# Mutations at the interface of a minibinder with Coemansia dihydrodipicolinate synthase

A tyrosine carried on a loop, flanked by phenylalanines and a second tyrosine, marked the site studied on Coemansia dihydrodipicolinate synthase, of which the sequence may represent one domain. The binder was a helical protein of 88 residues.

Target sequence: MECIYHEQRSPQIRYKSWTKRELSKYTGSDNGPILIAVKGKVYDVSLGRGFYGTGCAYNVFAGRDASRLLATQSFDDGMTEAELDAPIDSLQDLTDEDLESLDAYVGLFTVKYQCVGDLIED

Starting binder: QSLFEEFYREFKNDPAMYIRMLLMMLRRLLSLMRKRGRTDLADEARSALSEAEKVLSRSKSTFSDKDLYERFRRRFERLKKEIEEYLR

Structure prediction before any mutation:
Amino acid sequence: MECIYHEQRSPQIRYKSWTKRELSKYTGSDNGPILIAVKGKVYDVSLGRGFYGTGCAYNVFAGRDASRLLATQSFDDGMTEAELDAPIDSLQDLTDEDLESLDAYVGLFTVKYQCVGDLIED
Amino acid sequence: QSLFEEFYREFKNDPAMYIRMLLMMLRRLLSLMRKRGRTDLADEARSALSEAEKVLSRSKSTFSDKDLYERFRRRFERLKKEIEEYLR
Repeated sequence: MECIYHEQRSPQIRYKSWTKRELSKYTGSDNGPILIAVKGKVYDVSLGRGFYGTGCAYNVFAGRDASRLLATQSFDDGMTEAELDAPIDSLQDLTDEDLESLDAYVGLFTVKYQCVGDLIED
Repeated sequence: QSLFEEFYREFKNDPAMYIRMLLMMLRRLLSLMRKRGRTDLADEARSALSEAEKVLSRSKSTFSDKDLYERFRRRFERLKKEIEEYLR
């Protein structure tokens, strides 16, 4: 018998460990689930589709480790194969101000969205 | 209108986070207008500038981290100048 209680987050996302390449499939395409990794944790941000969904201002973070972009309050041109092939960003070069910003977003994501696992190397 | 109503509901008790999100949105709107020619976003950019100014002014006296507030204010003024120059 299936679980009697279903959580309000995306029913297709089980708690597990995620590689960057696995995570990259969850960009909200076709109104699907949206996952974002922040500081080693993966969050189901589908309830925030107005921010992170396809065509929305912050979709550039979807399906990715967004830690550096959130910390530096910046954007790039989206996910690349080089990014997916590289090790997880160590973030060791971030300034104290960058880390302050990153920690603020960790706080937001922890309060607002369901954590669905950890980001891991292949 | 609807986006800022959602932002307000989400962040009404955390003005620092609200300001971070608004500054991020301003930076994104400017980038989309410049790089992708999205001139259709001009009214949204003006609305976001107005909302960010309002929140910064409203929270000045109660902001717990005054150094952070001043960094936000400086970043806002820089973005405002760039957006206004683009829109003129």

All structures and binding outcomes were computed, and none was measured. Each mutant was built on, and compared with, the best design up to that point, termed the working design.

## The second and fourth helices

After Arg28Asp/Leu68Gln, the predicted affinity was much lower. Binder Arg28, on helix 2, had hydrogen-bonded to the backbone of target Ala57 and lain against target Phe75, while binder Leu68, on helix 4, only grazed target Glu100. The mutant could not be placed reliably, but a short, acidic aspartate probably could not replace arginine's reach.

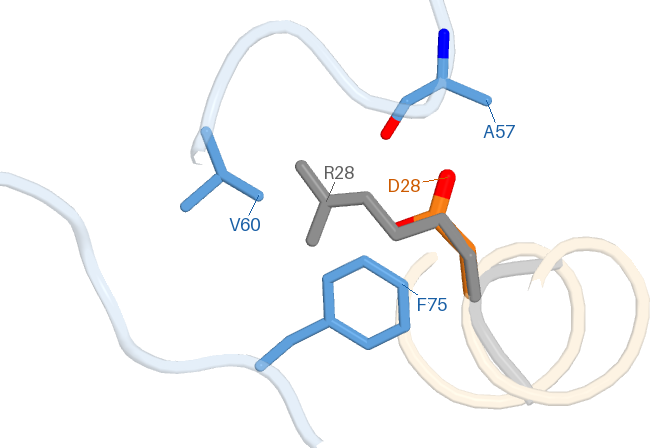
Arg28Asp laid onto the earlier design's pose near target Ala57, Val60 and Phe75, with the old side chain gray, the new one orange and target residues blue. Here and below, any dashes link polar atoms that lie close in one sampled model; the discussion ignores those that don't recur across predictions.

For Arg20Thr/Leu68Asn, modelled binding was greatly weakened. Binder Arg20, on helix 2, had hydrogen-bonded to target Ser101 and rested on target Ala104. Threonine was plausibly too short to do the same, although no dependable pose emerged to show this.

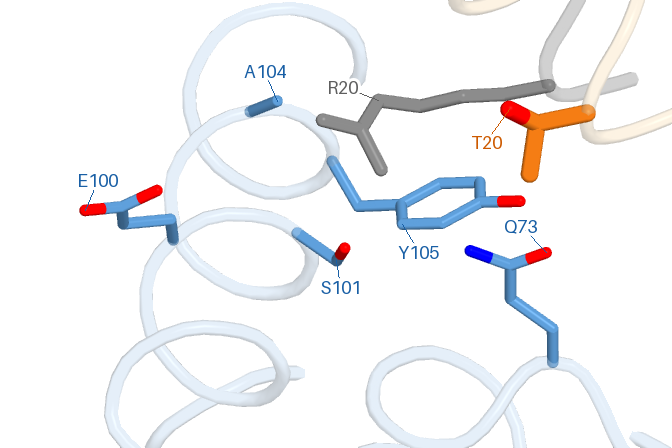
Arg20Thr beside target Glu100, Ser101, Ala104 and Tyr105.

## The aromatic surface and its rim

With Phe7Val/Arg27Ser, the binder was expected to bind much more tightly, and this became the working design. Valine on helix 1 retained the contact with target Phe51. Serine on helix 2 kept the hydrogen bond to the backbone of target Gln73 and touched target Phe75 instead of Ser74. Binder Leu3 gained contact with target Ala57 and Tyr58, suggesting that smaller side chains allowed a closer fit, though binder Met21 lost its backbone hydrogen bond to that tyrosine.

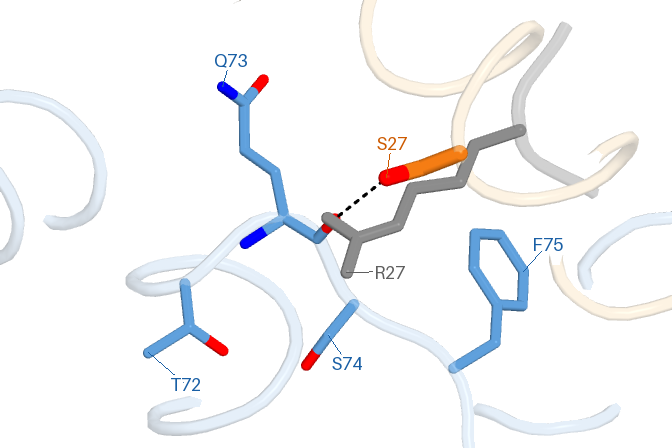
Arg27Ser beside target Gln73, Ser74 and Phe75.

Ser31Ile/Leu68His was computed to be strongly unfavorable. Isoleucine on helix 2 settled against target Phe75, which serine had hardly reached, and histidine remained marginal. However, binder Met24 left target Tyr105, and binder Lys35 lost its salt bridge to target Asp77. Added bulk may have displaced the helix.

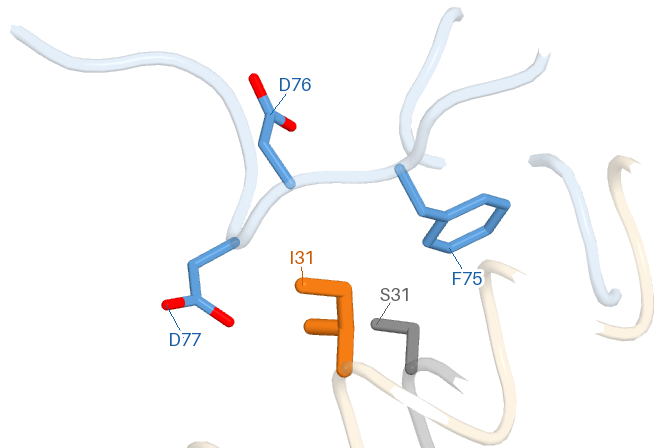
Ser31Ile beside target Phe75, Asp76 and Asp77.

Arg28Glu/Leu68Gln made the binder bind far worse in the prediction. Glutamine gained a hydrogen bond to target Glu100, but glutamate kept only target Phe75, losing target Ala57 and Tyr58. Unlike arginine, a carboxylate cannot donate a hydrogen bond to a backbone carbonyl, which may have contributed.

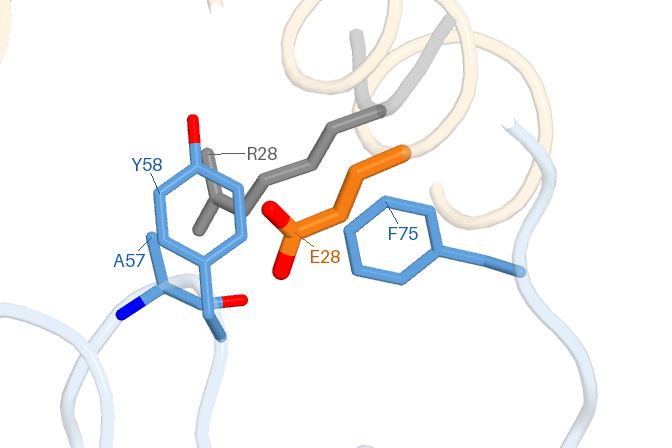
Arg28Glu beside target Ala57, Tyr58 and Phe75.

When Glu6Lys/Asn13Asp was introduced, predicted binding improved, and both mutations were carried forward. Lysine on helix 1 kept glutamate's contact with target Phe51 and added target Gly50, perhaps through its longer aliphatic stem. Binder position 13, in a loop, made no lasting contact either way.

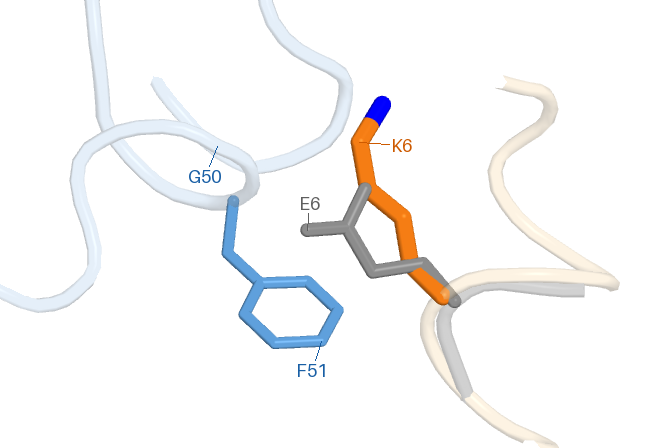
Glu6Lys beside target Gly50 and Phe51.

## Facing the target's acidic helix

After Arg20Glu/Arg71Lys, the computed affinity fell sharply. In the working design, binder Arg20 formed a salt bridge with target Glu100 and a hydrogen bond with target Ser101. Glutamate gave up both and bonded to target Tyr105, consistent with repulsion from the acidic patch. Lysine on helix 4 moved from target Glu97 to pair with Glu100, evidently without compensating.

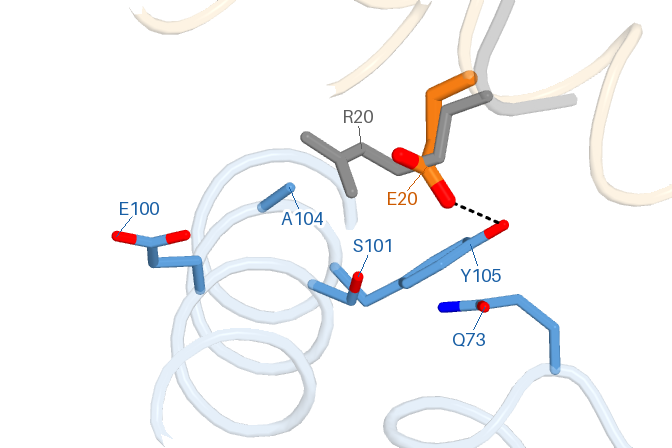
Arg20Glu beside target Glu100, Ser101 and Tyr105.

For Lys6His/Met21Arg, binding was predicted to be much weaker. Histidine preserved the contacts with target Gly50 and Phe51. Binder Met21, on helix 2, had lain against target Tyr58 and Tyr105, whereas arginine kept only the latter, and binder Arg20 lost its salt bridge. A charged group probably suited this aromatic surface poorly.

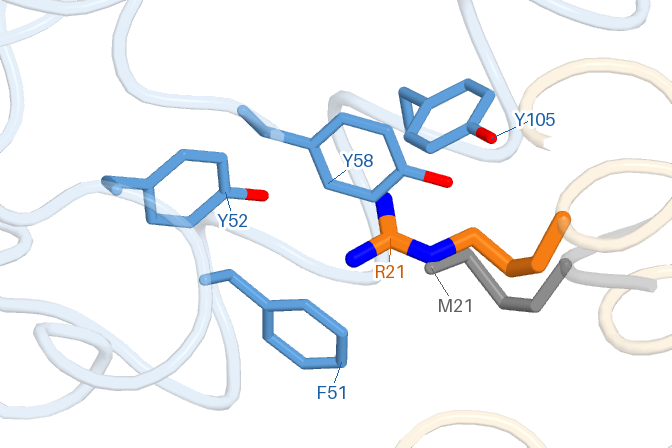
Met21Arg among target Phe51, Tyr58 and Tyr105.

With Arg71Lys/Arg75Gln, the binder was expected to bind about as tightly, and the working design stood. Lysine stayed on target Glu97, adding hydrogen bonds to its backbone and to target Ser101, plus a salt bridge to target Glu100. Binder position 75 remained peripheral. The extra polar contacts brought no net gain, but the tolerance of lysine pointed to Arg20Glu as the likelier cause of the earlier loss.

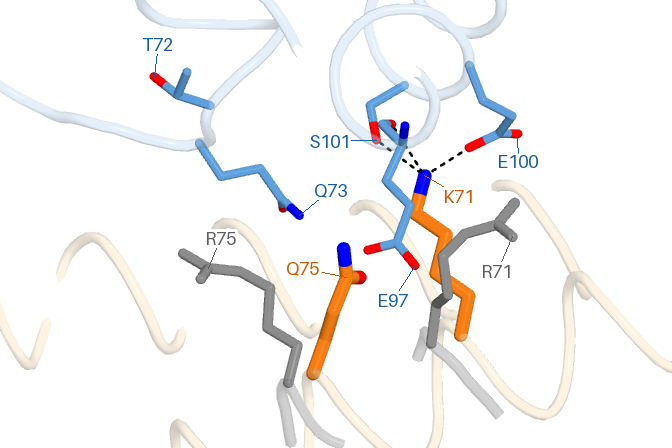
Arg71Lys/Arg75Gln beside target Gln73, Glu97, Glu100 and Ser101.

Met17Ala/Arg20Lys was highly unfavorable in the model and yielded no trustworthy pose. Binder Met17, on helix 2, had covered target Ala104 and Leu108, which alanine would probably leave exposed. Lysine preserved the charge of binder Arg20 but lacked its broad hydrogen-bonding head. Either change could have been responsible.

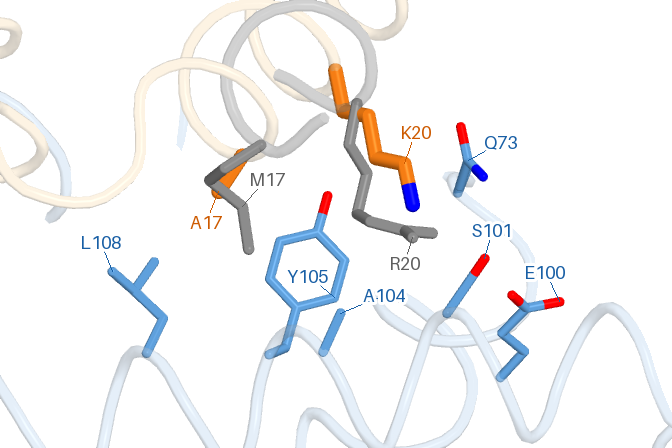
Met17Ala/Arg20Lys beside target Glu100, Ser101, Ala104 and Leu108.

## Around the target's tyrosine loop

Leu3Phe/Leu23Gly made predicted binding far worse. Phenylalanine on helix 1 met the same target residues as leucine: Phe51, Ala57 and Tyr58. Binder Leu23 had only brushed target Gln73, but glycine tends to destabilize helices. A loosened helix 2 might explain why binder Met21 left target Tyr105 and binder Ser27 lost its hydrogen bond, as might crowding by the new ring.

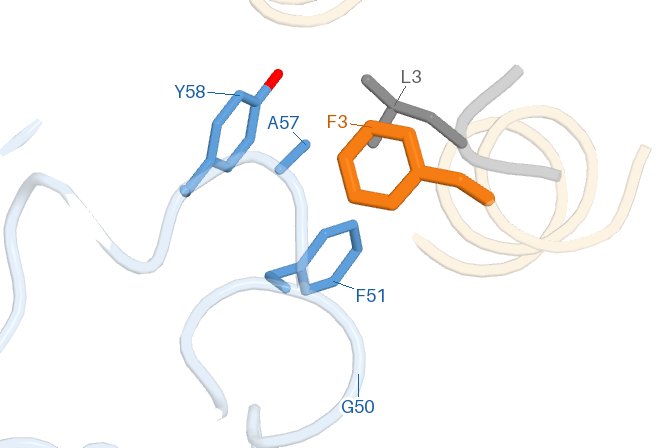
Leu3Phe beside target Phe51, Ala57 and Tyr58.

When Ser27His/Arg28Ser was introduced, modelled binding weakened greatly. Histidine lay against target Ser74 and Phe75 but lost the hydrogen bond to the backbone of target Gln73. Serine at position 28 still bonded to the backbone of target Ala57, yet no longer covered Ala57 or Tyr58, and binder Leu3 also withdrew from both. The hydrogen bond alone therefore seemed insufficient.

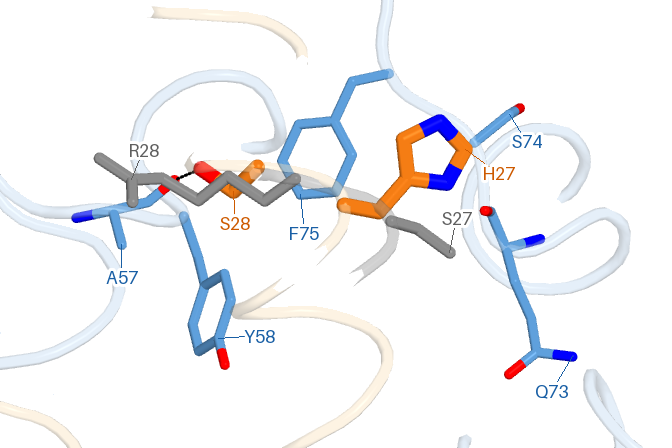
Ser27His/Arg28Ser beside target Ala57, Tyr58, Gln73 and Phe75.

After Met25Ala/Arg36Glu, the predicted affinity was higher, and this became the working design. On helix 2, methionine had scarcely touched target Tyr58, whereas alanine allowed a backbone hydrogen bond to it, presumably through closer approach. Binder Phe11 also gained target Phe51. Binder position 36 made no stable contact, though an effect of its charge reversal could not be excluded.

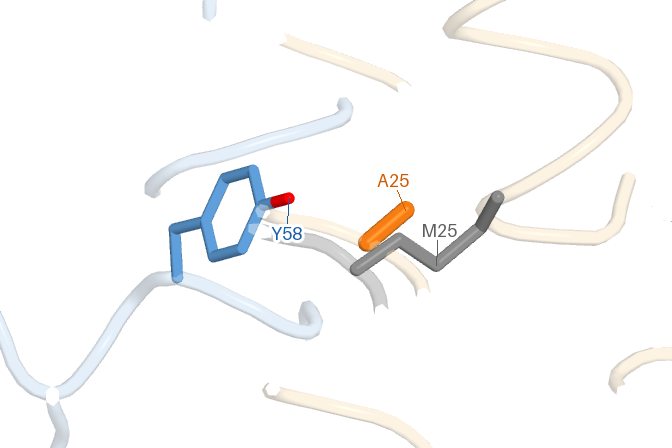
Met25Ala beside target Tyr58.

## The central helices and flanking positions

For Arg20Tyr/Leu23Ile, computed binding was weakened. Tyrosine lay on target Ser101 and Ala104 and made backbone hydrogen bonds with target Gln73 and Tyr105, but gave up the salt bridge to target Glu100. Isoleucine gained contact with target Gln73, while binder Lys6 left target Gly50.

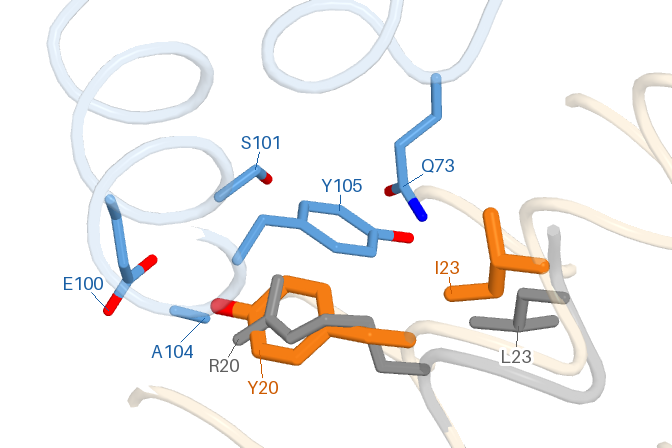
Arg20Tyr/Leu23Ile beside target Gln73, Glu100, Ser101 and Tyr105.

With Arg20Tyr/Leu68Arg, the binder was expected to bind about equally well, and neither mutation was kept. Tyrosine again lost the salt bridge while covering target Ser101, Ala104 and Tyr105. The new binder Arg68 lay against target Glu100 and may have restored positive charge there.

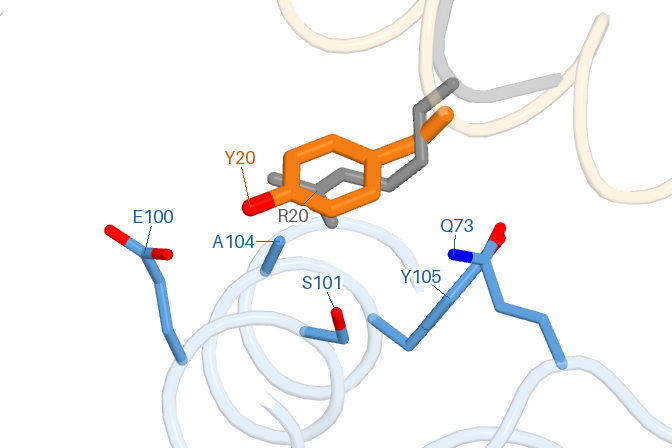
Arg20Tyr beside target Glu100, Ser101, Ala104 and Tyr105.

Phe11Tyr/Arg75Ala had essentially no predicted effect and was not adopted. Tyrosine on helix 1 kept target Leu108 but lost target Phe51. Alanine removed only a glancing contact with target Gln73, suggesting that binder Arg75 contributed little.

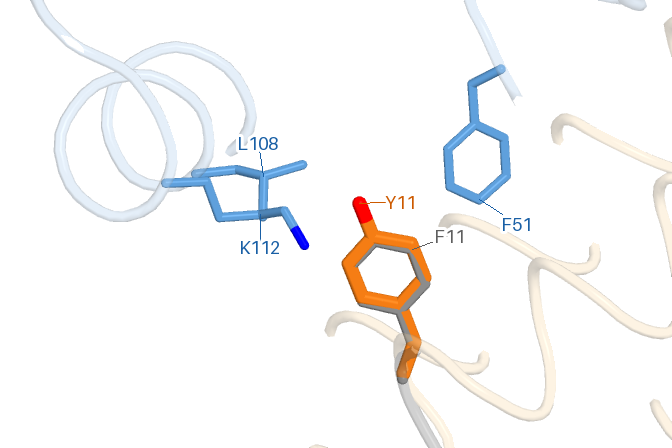
Phe11Tyr beside target Phe51, Leu108 and Lys112.

Arg20Tyr/Met21Asn made the binder bind much worse in the model. Tyrosine sat as it had alongside Leu68Arg, but asparagine only skimmed target Tyr58, Tyr105 and Leu108, where methionine had rested on Tyr105. Binder Ala25 also lost its backbone hydrogen bond. As with arginine, a polar residue at position 21 appeared ill suited to the aromatic surface.

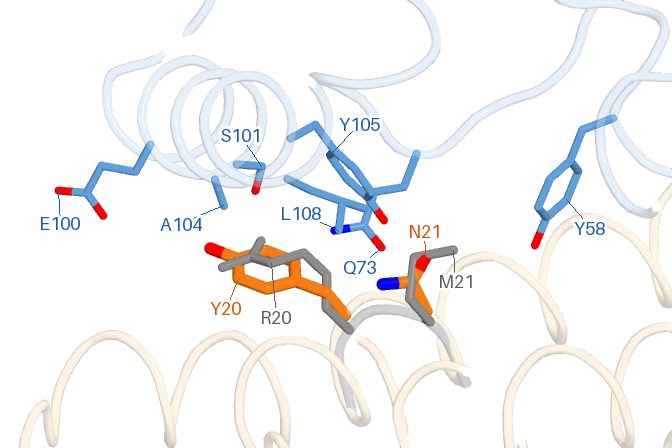
Arg20Tyr/Met21Asn beside target Tyr58, Glu100, Tyr105 and Leu108.

When Leu23Ile/Ser50Arg was introduced, predicted binding stayed about the same, and the working design was retained. Isoleucine just reached target Gln73, and binder position 50, on helix 3, stayed clear of the target. This suggested that the loss with Arg20Tyr/Leu23Ile owed more to the tyrosine.

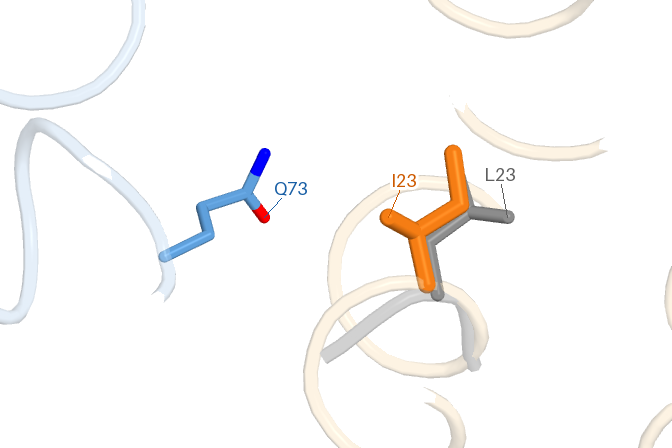
Leu23Ile beside target Gln73.

After Arg20Glu/Arg71Glu, the computed affinity was lower. Both arginines had formed salt bridges with target Glu100. Binder Glu20 shifted toward target Tyr105 and Leu108, and binder Glu71 hydrogen-bonded to target Ser101, but the salt bridges were gone. The contacts did not explain why this loss was smaller than with Arg20Glu/Arg71Lys.

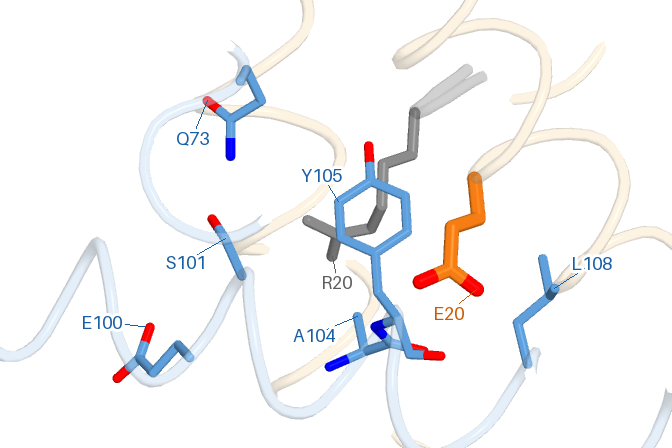
Arg20Glu beside target Glu100, Ala104, Tyr105 and Leu108.

## The complete interface

The best design carried Glu6Lys/Phe7Val/Asn13Asp/Met25Ala/Arg27Ser/Arg36Glu. It was predicted to bind far better than the starting binder, with a confidently modelled interface. The mutations arrived in pairs, so none could be credited alone.

Final binder: QSLFEKVYREFKDDPAMYIRMLLMALSRLLSLMRKEGRTDLADEARSALSEAEKVLSRSKSTFSDKDLYERFRRRFERLKKEIEEYLR

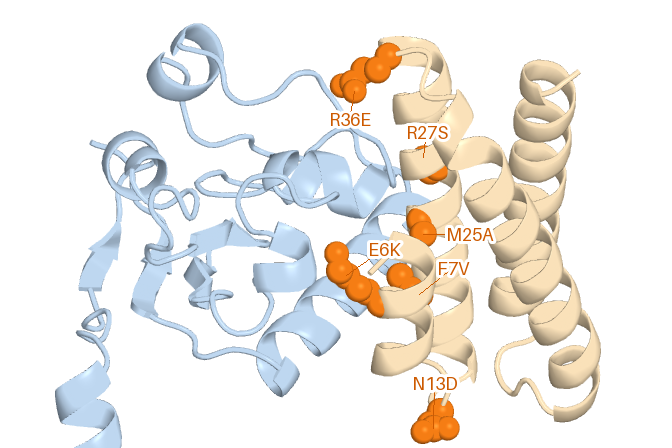
The final complex, with the target pale blue, the binder pale orange and side chains differing from the start as orange spheres.

The predictions favored a nonpolar center. Binder Leu3, Val7 and Phe11 gathered on target Phe51, binder Met17 covered target Leu108, and binder Met21 lay on target Tyr105. Binder Met24, never mutated, spanned target Tyr58, Leu70, Gln73, Phe75 and Tyr105. Small residues were favored at binder positions 25 and 27, where they accompanied hydrogen bonds with target Tyr58 and Gln73.

Around this center, the predictions favored long, basic side chains: binder Lys6 at target Gly50 and Phe51, binder Arg28 at target Ala57, Tyr58 and Phe75, and binder Arg20, with arginine or lysine at position 71, facing target Glu100. Salt bridges from binder Glu10 to target Lys112 and from binder Lys35 to target Asp77 completed the rim.

The modelled losses argued against acidic or short residues at binder positions 20 and 28, and polar residues at 21. Less certainly, they argued against alanine at 17, glycine at 23 and added bulk at 3, 27 or 31.